# Reading a nanobody interface with a Saprospira DUF7793 protein

The target is a DUF7793 domain-containing protein from Saprospira, possibly a single domain of it: MDELQKLGETQNSVFFLSVDGIIYIKTVNSMPLTKEVMQENFELVQKISLDLGRPLKVFAESSKMQRLNRCAREYMRSEEAKSYDQYVVGSALLTPNQLSKMLGNFIIGLRKQARPIKVFTNEVAALDWLKAL

The starting binder is a nanobody: QVQLQESGGGLVQPGGSLRLSCAASGLTSDRFEMSWYRQAPGKERELVATTISLLDNTQYADSVKGRFTISRDNAKNTVSLQMNSLKPEDTAVYYCNLEKFFRYGEIEYWGQGTQVTVSS

Co-folded model of the target and the binder:
């Protein structure tokens, strides 16, 4: 049963908990990915991790391509952004196509990642990878 | 199979209070969101308040903030709406809504509604 529990939302995403304990983050619009939106999403990850008492396995899905502005790129390199890595076991990013996969890999490459993060175009592969962590 | 039963509506004077209750039956899990909506005569149904069970988050329409409080009893699968400082413009049929989410969709359930009338 693929039942999900809605946990909350941000300007660009809705967060769910699966029965398997995976956090699903669904991006619901194509607004630019700004520093403020990133902070909002990271803060919700932190809140969920603290409320559940464990770091999270994250499955992130985007239905739309997001533009990444300069402030967001700079923020991704910041110590503040890196500090949120402690709330995550690992992240699988599901993208709809090769162009979005290339963008996802560019975002990952903005800084050294402290936790496993991987981009997929296949949902089953992404979930299998997450469950193995 | 999920059924929702609202109660607590009625006639009240301006400035008065009412407490609405909605009991859900037929649920097989606690993974759902419950909300209150209302529909005044000649108007479209609007969201009043919602709560998210796992994180105990709440959200309110601007028109009711500070006056209405939504609360949830997970043990009884019941959601309540405490309505204070009622105004004539709060007059409406109030509906309980329950939403369950799945990987590729959602299922929505509605109650029959309970009338709230605020008048002198």

The site centres on the target's N-terminal loop and strand, D2 to G8. Other strands contribute F16 to S18, Y24, K26 and E61, while helices supply K47, D51, L52 and E123. All three of the nanobody's binding loops, CDR1 to CDR3, reach this surface.

Every structure and binding outcome here comes from computation, not experiment. Numbering runs sequentially along each chain, following no antibody scheme. Each design is compared with the parent sequence, the best one so far.

## 1. F32R

In CDR1, F32 hydrogen-bonds to target Q5 through its backbone. What does arginine do here?

Prediction: Binding is about the same, and the parent sequence stays. R32 forms a salt bridge with target E3 and CDR2 gains helix contacts, but binder R31 and S53 lose hydrogen bonds. These shifts may cancel out.

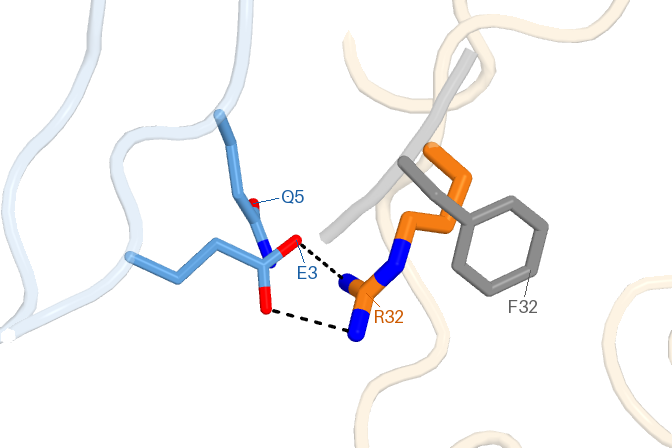
F32R beside target E3 and Q5, with the old side chain gray, the new one orange and target residues blue. Throughout, dashed lines are the polar contacts of just the one model drawn; a bond that most other predictions lack is treated as absent in the text.

## 2. S29G/Y104F

Binder S29 hydrogen-bonds to target E3, while Y104 in CDR3 has no consistent partner. Do their hydroxyl groups matter?

Prediction: The pair is predicted to destabilize the complex. No reliable binding pose emerges. Losing the serine's bond may contribute, but the two changes cannot be separated.

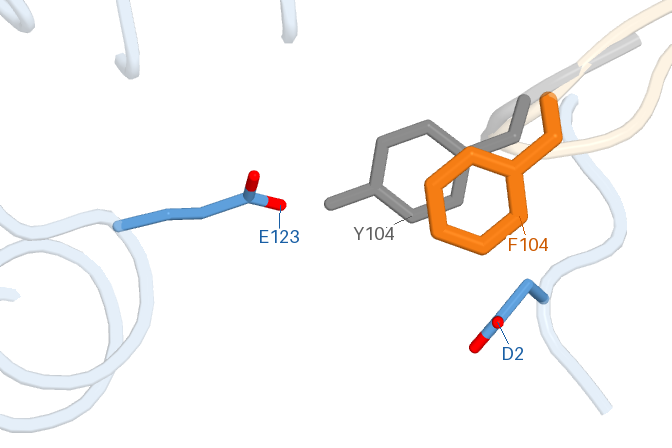
Y104F with target D2 and E123.

## 3. R31E

R31 in CDR1 lies against target E3, Q5 and V19 and hydrogen-bonds to the backbone of L17 and S18. What follows from reversing its charge?

Prediction: This design is predicted to bind far more weakly, and its placement is uncertain. Glutamate cannot donate arginine's hydrogen bonds and probably repels target E3.

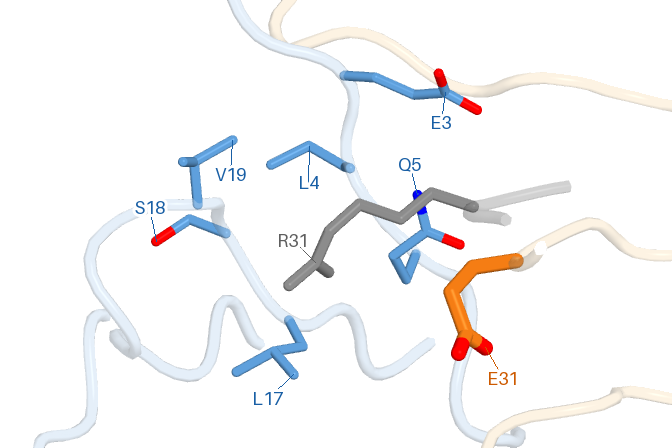
R31E among target E3, Q5, L17, S18 and V19.

## 4. F32A/K100R

Binder F32 meets target Q5 through its backbone, and K100 in CDR3 forms a salt bridge with target E3. How do alanine and arginine compare?

Prediction: The result is a predicted gain, and this becomes the parent sequence. R100 keeps the bridge and also rests against target E3, which A32 just grazes, while binder L54 reaches target L52. Arginine's broad charged group may fit the glutamate better, though neither change is tested alone.

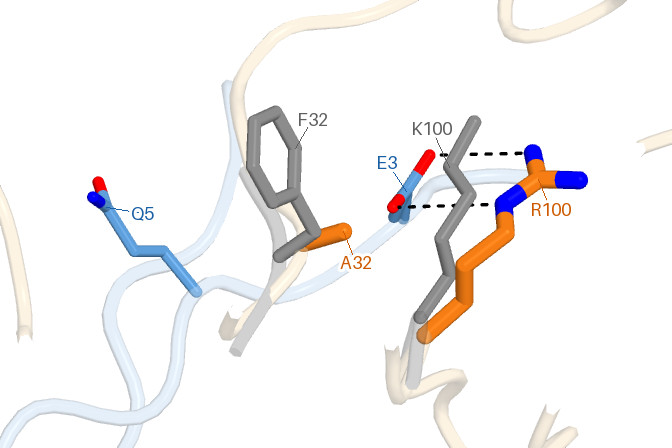
K100R and F32A with target E3 and Q5.

## 5. R103H

R103 in CDR3 leans on target Y24 and forms salt bridges with E61 and E123. How does histidine fare there?

Prediction: It is predicted to bind more weakly. H103 keeps the contact with target Y24 and hydrogen-bonds to Y24, E123 and K26, but the salt bridges disappear. A shorter, mostly neutral side chain probably serves this acidic patch less well.

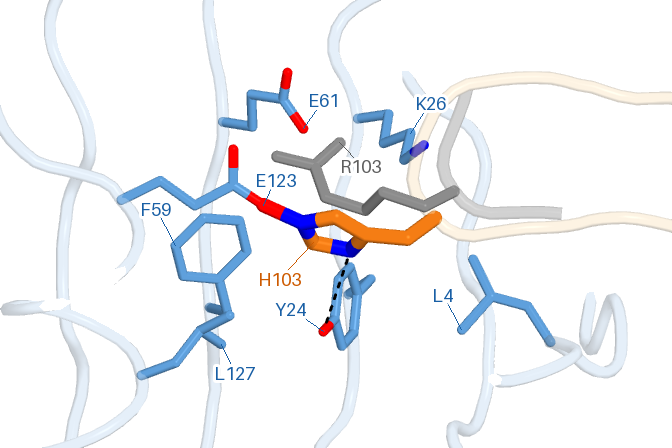
R103H among target Y24, K26, E61 and E123.

## 6. R100P/F101V

Binder R100 pairs with target E3. Its neighbour F101 makes a backbone hydrogen bond with target L4 and nestles against L4, K6 and F16. What do proline and valine bring?

Prediction: A large predicted loss follows, with no dependable pose. Proline removes the charge and restricts the backbone, while valine offers less surface than a ring; either could be responsible.

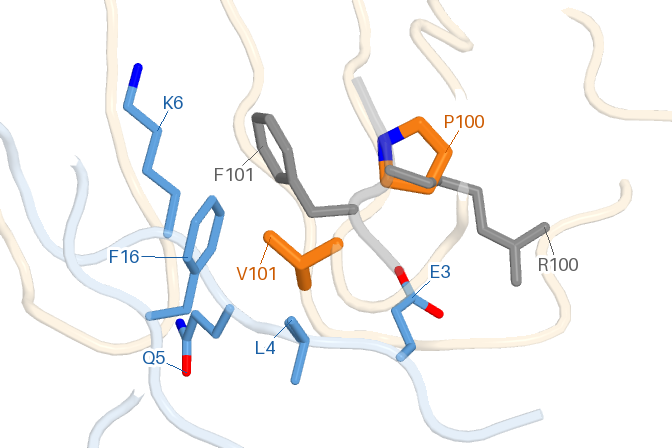
F101V and R100P, overlaid on the earlier design's pose, near target E3, L4, K6 and F16.

## 7. D30N/F101Y/E106S

Binder D30 and E106 have no lasting target contacts, whereas F101 sits against target L4, K6 and F16. What happens when the acids become neutral and the ring acquires a hydroxyl?

Prediction: Together the changes are predicted to stabilize the complex, and all are carried forward. Y101 keeps the same partners, N30 brushes target Q5, and S106 stays free. The contacts do not explain the gain, though less negative charge near an acidic site may help.

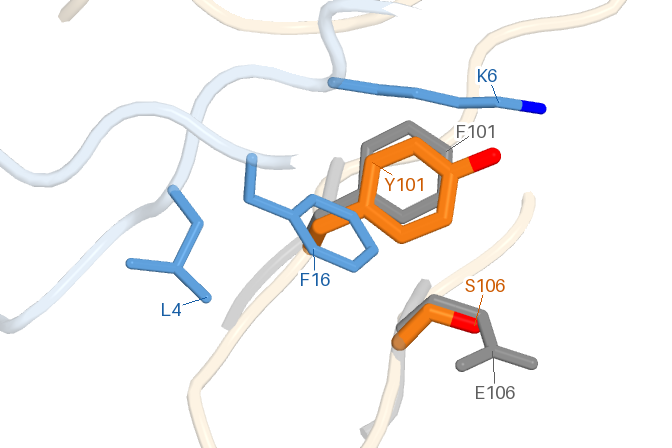
F101Y and E106S with target L4, K6 and F16.

## 8. R31K/I52T/F102L

Binder R31 touches target E3 and Q5, I52 in CDR2 covers target K6 and L7, and F102 in CDR3 meets target M1 and E3. How do smaller side chains perform?

Prediction: The design is predicted to bind more weakly. K31 keeps its partners, but T52 loses target L7 and L102 loses target E3. Reduced packing plausibly outweighs a new hydrogen bond from binder Q59 to target E9.

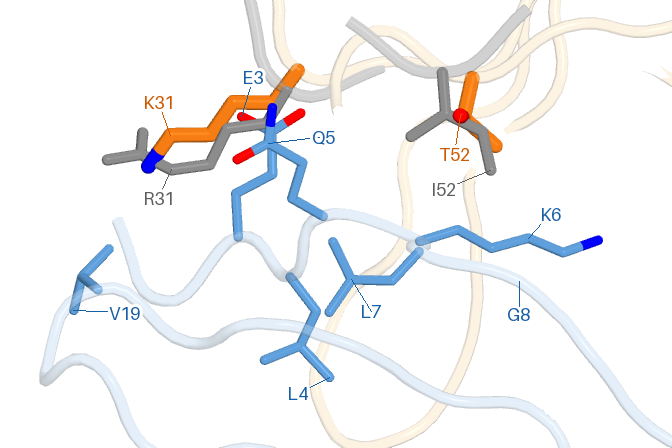
R31K and I52T along target E3 to G8, with V19.

## 9. S53N/R100K/Y101P

S53 in CDR2 skims target Q5. In CDR3, R100 pairs with target E3 and Y101 engages target L4, K6 and F16. What is the effect of changing all three?

Prediction: They are predicted to destabilize the complex greatly, leaving the pose unresolved. Proline is the likeliest cause, since it lacks both an aromatic ring and a backbone NH, but it is not isolated here.

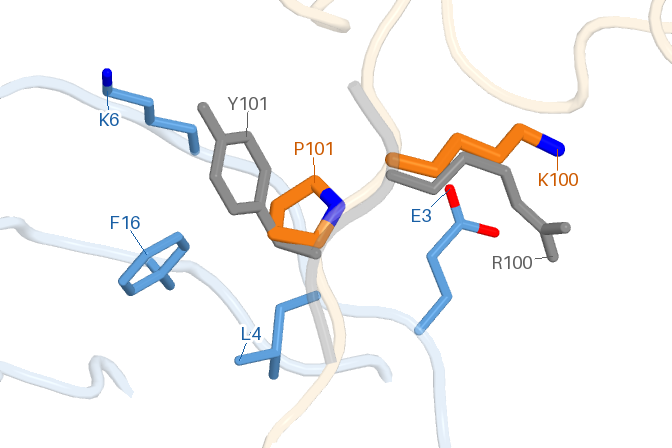
Y101P and R100K beside target E3, L4, K6 and F16.

## 10. S53G

Binder S53 has only a glancing contact with target Q5. What if its side chain is removed?

Prediction: Predicted binding is essentially unchanged, so serine stays. G53 still grazes target Q5, although binder L54 slips off target L52. The serine side chain seems to add little.

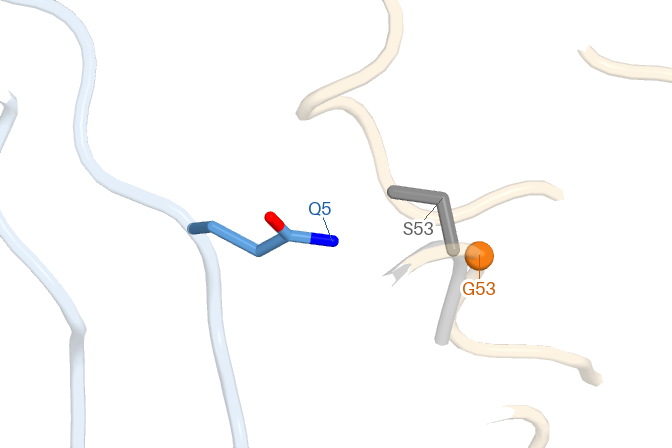
S53G next to target Q5.

## 11. I52H/F102R/R103A

Binder I52 contacts target K6 and L7, and binder F102 lies by the target's N-terminus. R103 beside it touches target Y24 and bridges to E61 and E123. Where does this rearrangement of rings and charge lead?

Prediction: The predicted loss is large, and no trustworthy pose is found. Alanine cannot make the salt bridges, echoing design 5, though replacing two hydrophobic residues may also cost.

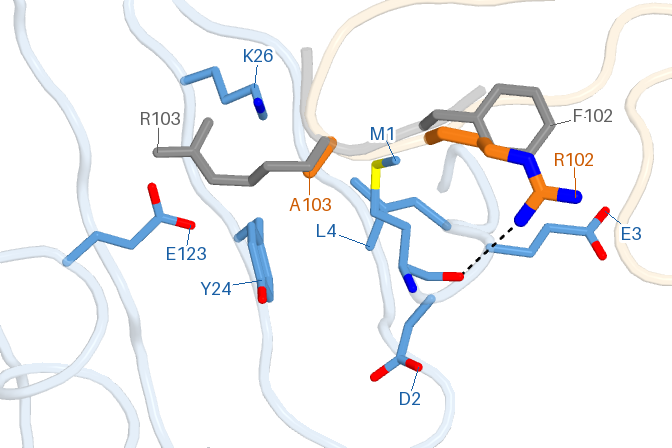
R103A and F102R with target M1 to L4, Y24, K26 and E123.

## 12. E99K

E99 in CDR3 makes no persistent contact with the target. Does reversing its charge matter?

Prediction: The design is predicted to bind more tightly and becomes the parent sequence. K99 has no regular partner either, so contacts offer no explanation. Longer-range attraction to the target's acidic residues, or an effect on loop shape, is possible.

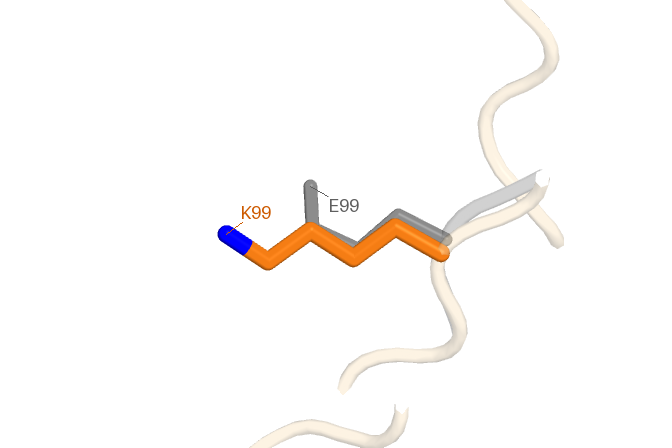
E99K, with no target residue close enough to draw.

## 13. S53G/G105E

Binder S53 now hydrogen-bonds to target Q5, and G105 in CDR3 has no settled contact. What comes of removing one side chain and adding another?

Prediction: There is no clear predicted gain or loss, and the parent sequence stands. G53 lightly touches target Q5 and K6, and E105 brushes target M1. The serine's bond appears dispensable.

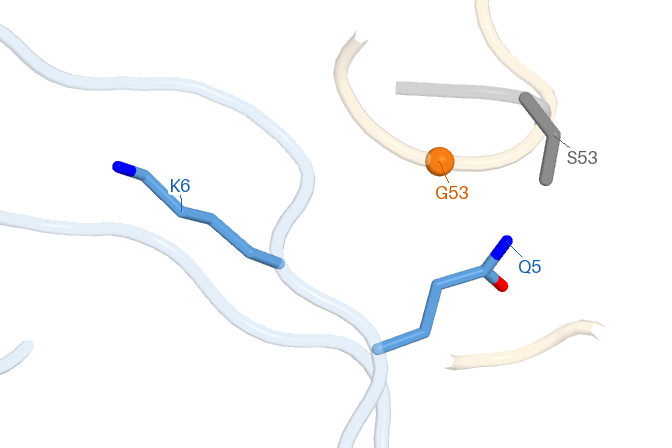
S53G beside target Q5 and K6.

## 14. R31P/F102L

Binder R31 rests on target E3 and Q5, and binder F102 on target D2 and E3. How do proline and leucine suit these places?

Prediction: Much weaker binding is predicted. P31 has no stable contact and L102 retains only target E3. Binder S29 and S53 also lose their hydrogen bonds, suggesting a wider disturbance, perhaps because proline reshapes CDR1.

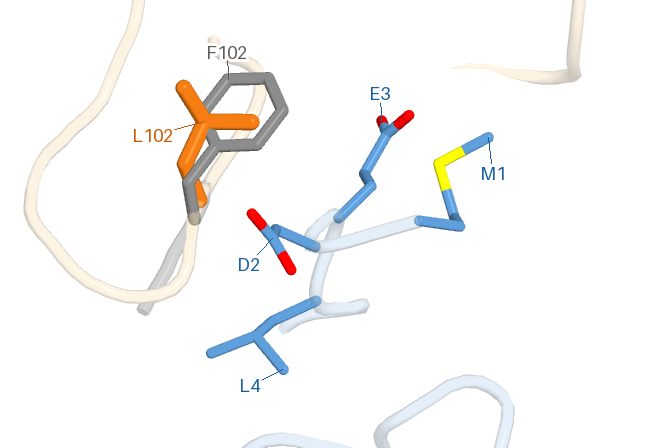
F102L with target M1 to L4.

## 15. S53G/N57S/G105E

In CDR2, S53 bonds to target Q5 and N57 skims target L7 and G8; binder G105 is unengaged. What does N57S add to the pair from design 13?

Prediction: Predicted stability stays about level, and the changes are not kept. S57 grazes target L7, while G53 and E105 make the same faint contacts as in design 13. Such marginal contacts probably count for little.

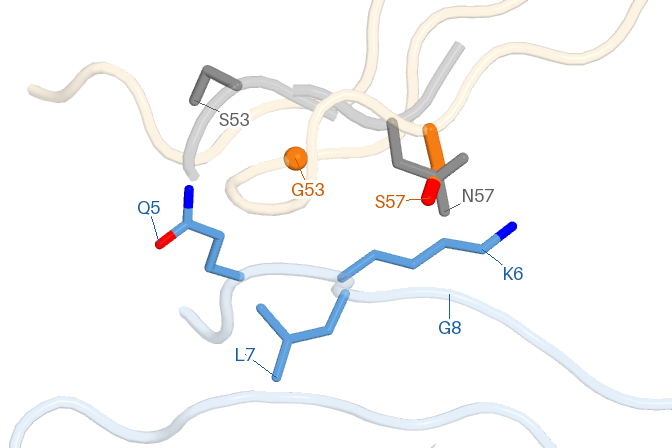
S53G and N57S along target Q5 to G8.

## 16. S53G/L55G/G105E

L55 in CDR2 lies against target L7 and D51. Binder S53 still bonds to target Q5, and binder G105 has no partner. What if L55G joins the same pair?

Prediction: This combination is predicted to stabilize the complex and becomes the parent sequence. G55 and E105 hold no lasting contacts, but the G53 backbone now hydrogen-bonds to target Q5 and the backbone of K6. Binder L54 trades target Q5 for D51.

Only L55G separates this from design 13, so it makes the difference in this background. Added flexibility may let CDR2 settle against the target strand.

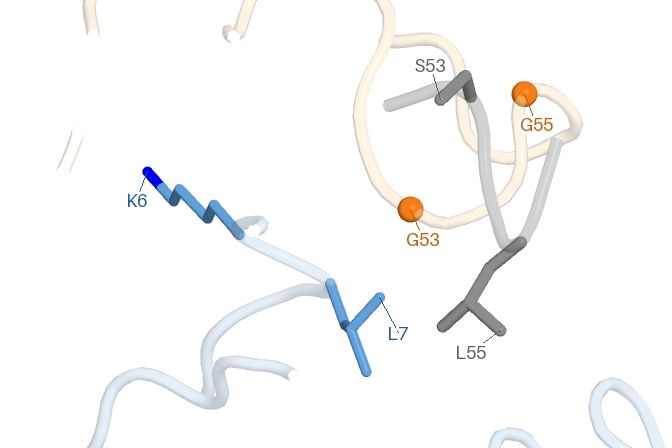
S53G and L55G near target K6 and L7, with the old binder overlaid on the new pose.

## 17. Y101M

Binder Y101 bonds to the backbone of target L4 and fits against L4, K6 and F16. How does flexible, hydrophobic methionine compare?

Prediction: This single change brings a large predicted loss. M101 preserves the backbone bond and the contacts with target L4 and F16, but loses K6. A flat ring, whether phenylalanine or tyrosine, probably covers this surface more fully.

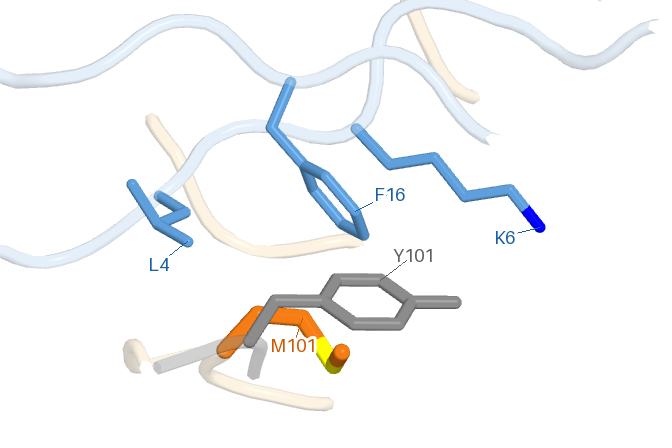
Y101M among target L4, K6 and F16.

## 18. R31P/R100S/F102Y

Binder R31 touches target E3, Q5 and V19 and bonds to the backbone of E3 and L17. Binder R100 and F102 also meet target E3, with F102 reaching target D2. What happens when all three change?

Prediction: The design is predicted to bind far more weakly and cannot be placed reliably. Removing both arginines around target E3 is a plausible cause, though individual effects are unknown.

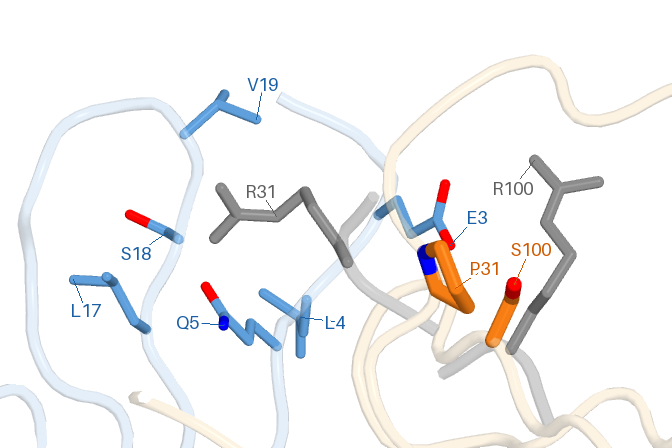
R31P and R100S, overlaid on the earlier design's pose, near target E3, Q5, L17 and V19.

## The resulting sequence and what the target wants

Design 16 is the best overall, predicted to bind far more tightly than the start: QVQLQESGGGLVQPGGSLRLSCAASGLTSNRAEMSWYRQAPGKERELVATTIGLGDNTQYADSVKGRFTISRDNAKNTVSLQMNSLKPEDTAVYYCNLKRYFRYESIEYWGQGTQVTVSS

It carries D30N/F32A/S53G/L55G/E99K/K100R/F101Y/G105E/E106S, and its interface is modelled with confidence.

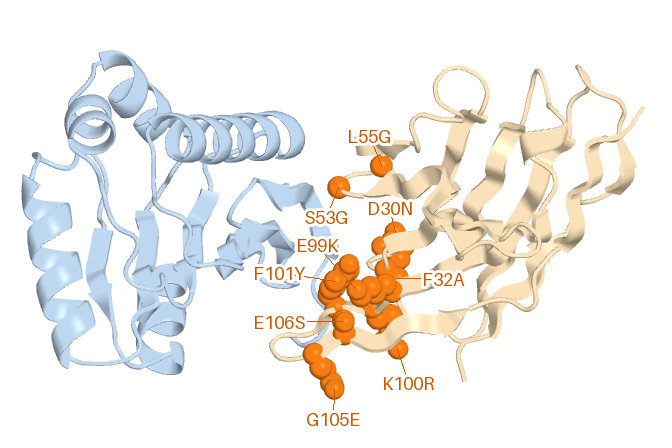
The whole final complex, with the target pale blue, the binder pale orange and side chains that differ from the start as orange spheres.

The predictions favor an aromatic ring at binder position 101, lying against target L4, K6 and F16. They favor arginine at binder positions 31 and 100, around target E3, and at 103, facing target E61 and E123. Binder S29, I52 and F102 appear to provide support, although they are changed only in combinations.

In CDR2, the predictions favor glycines at 53 and 55 together, with backbone bonds to the target strand and L54 against target L7, D51 and L52. Less negative charge nearby also seems useful, most clearly at binder position 99, though E105 is tolerated. They argue against an acid at binder position 31, methionine at 101 and losing arginine at 103. Every design with proline at 31, 100 or 101 also shows a large predicted loss, always alongside other changes.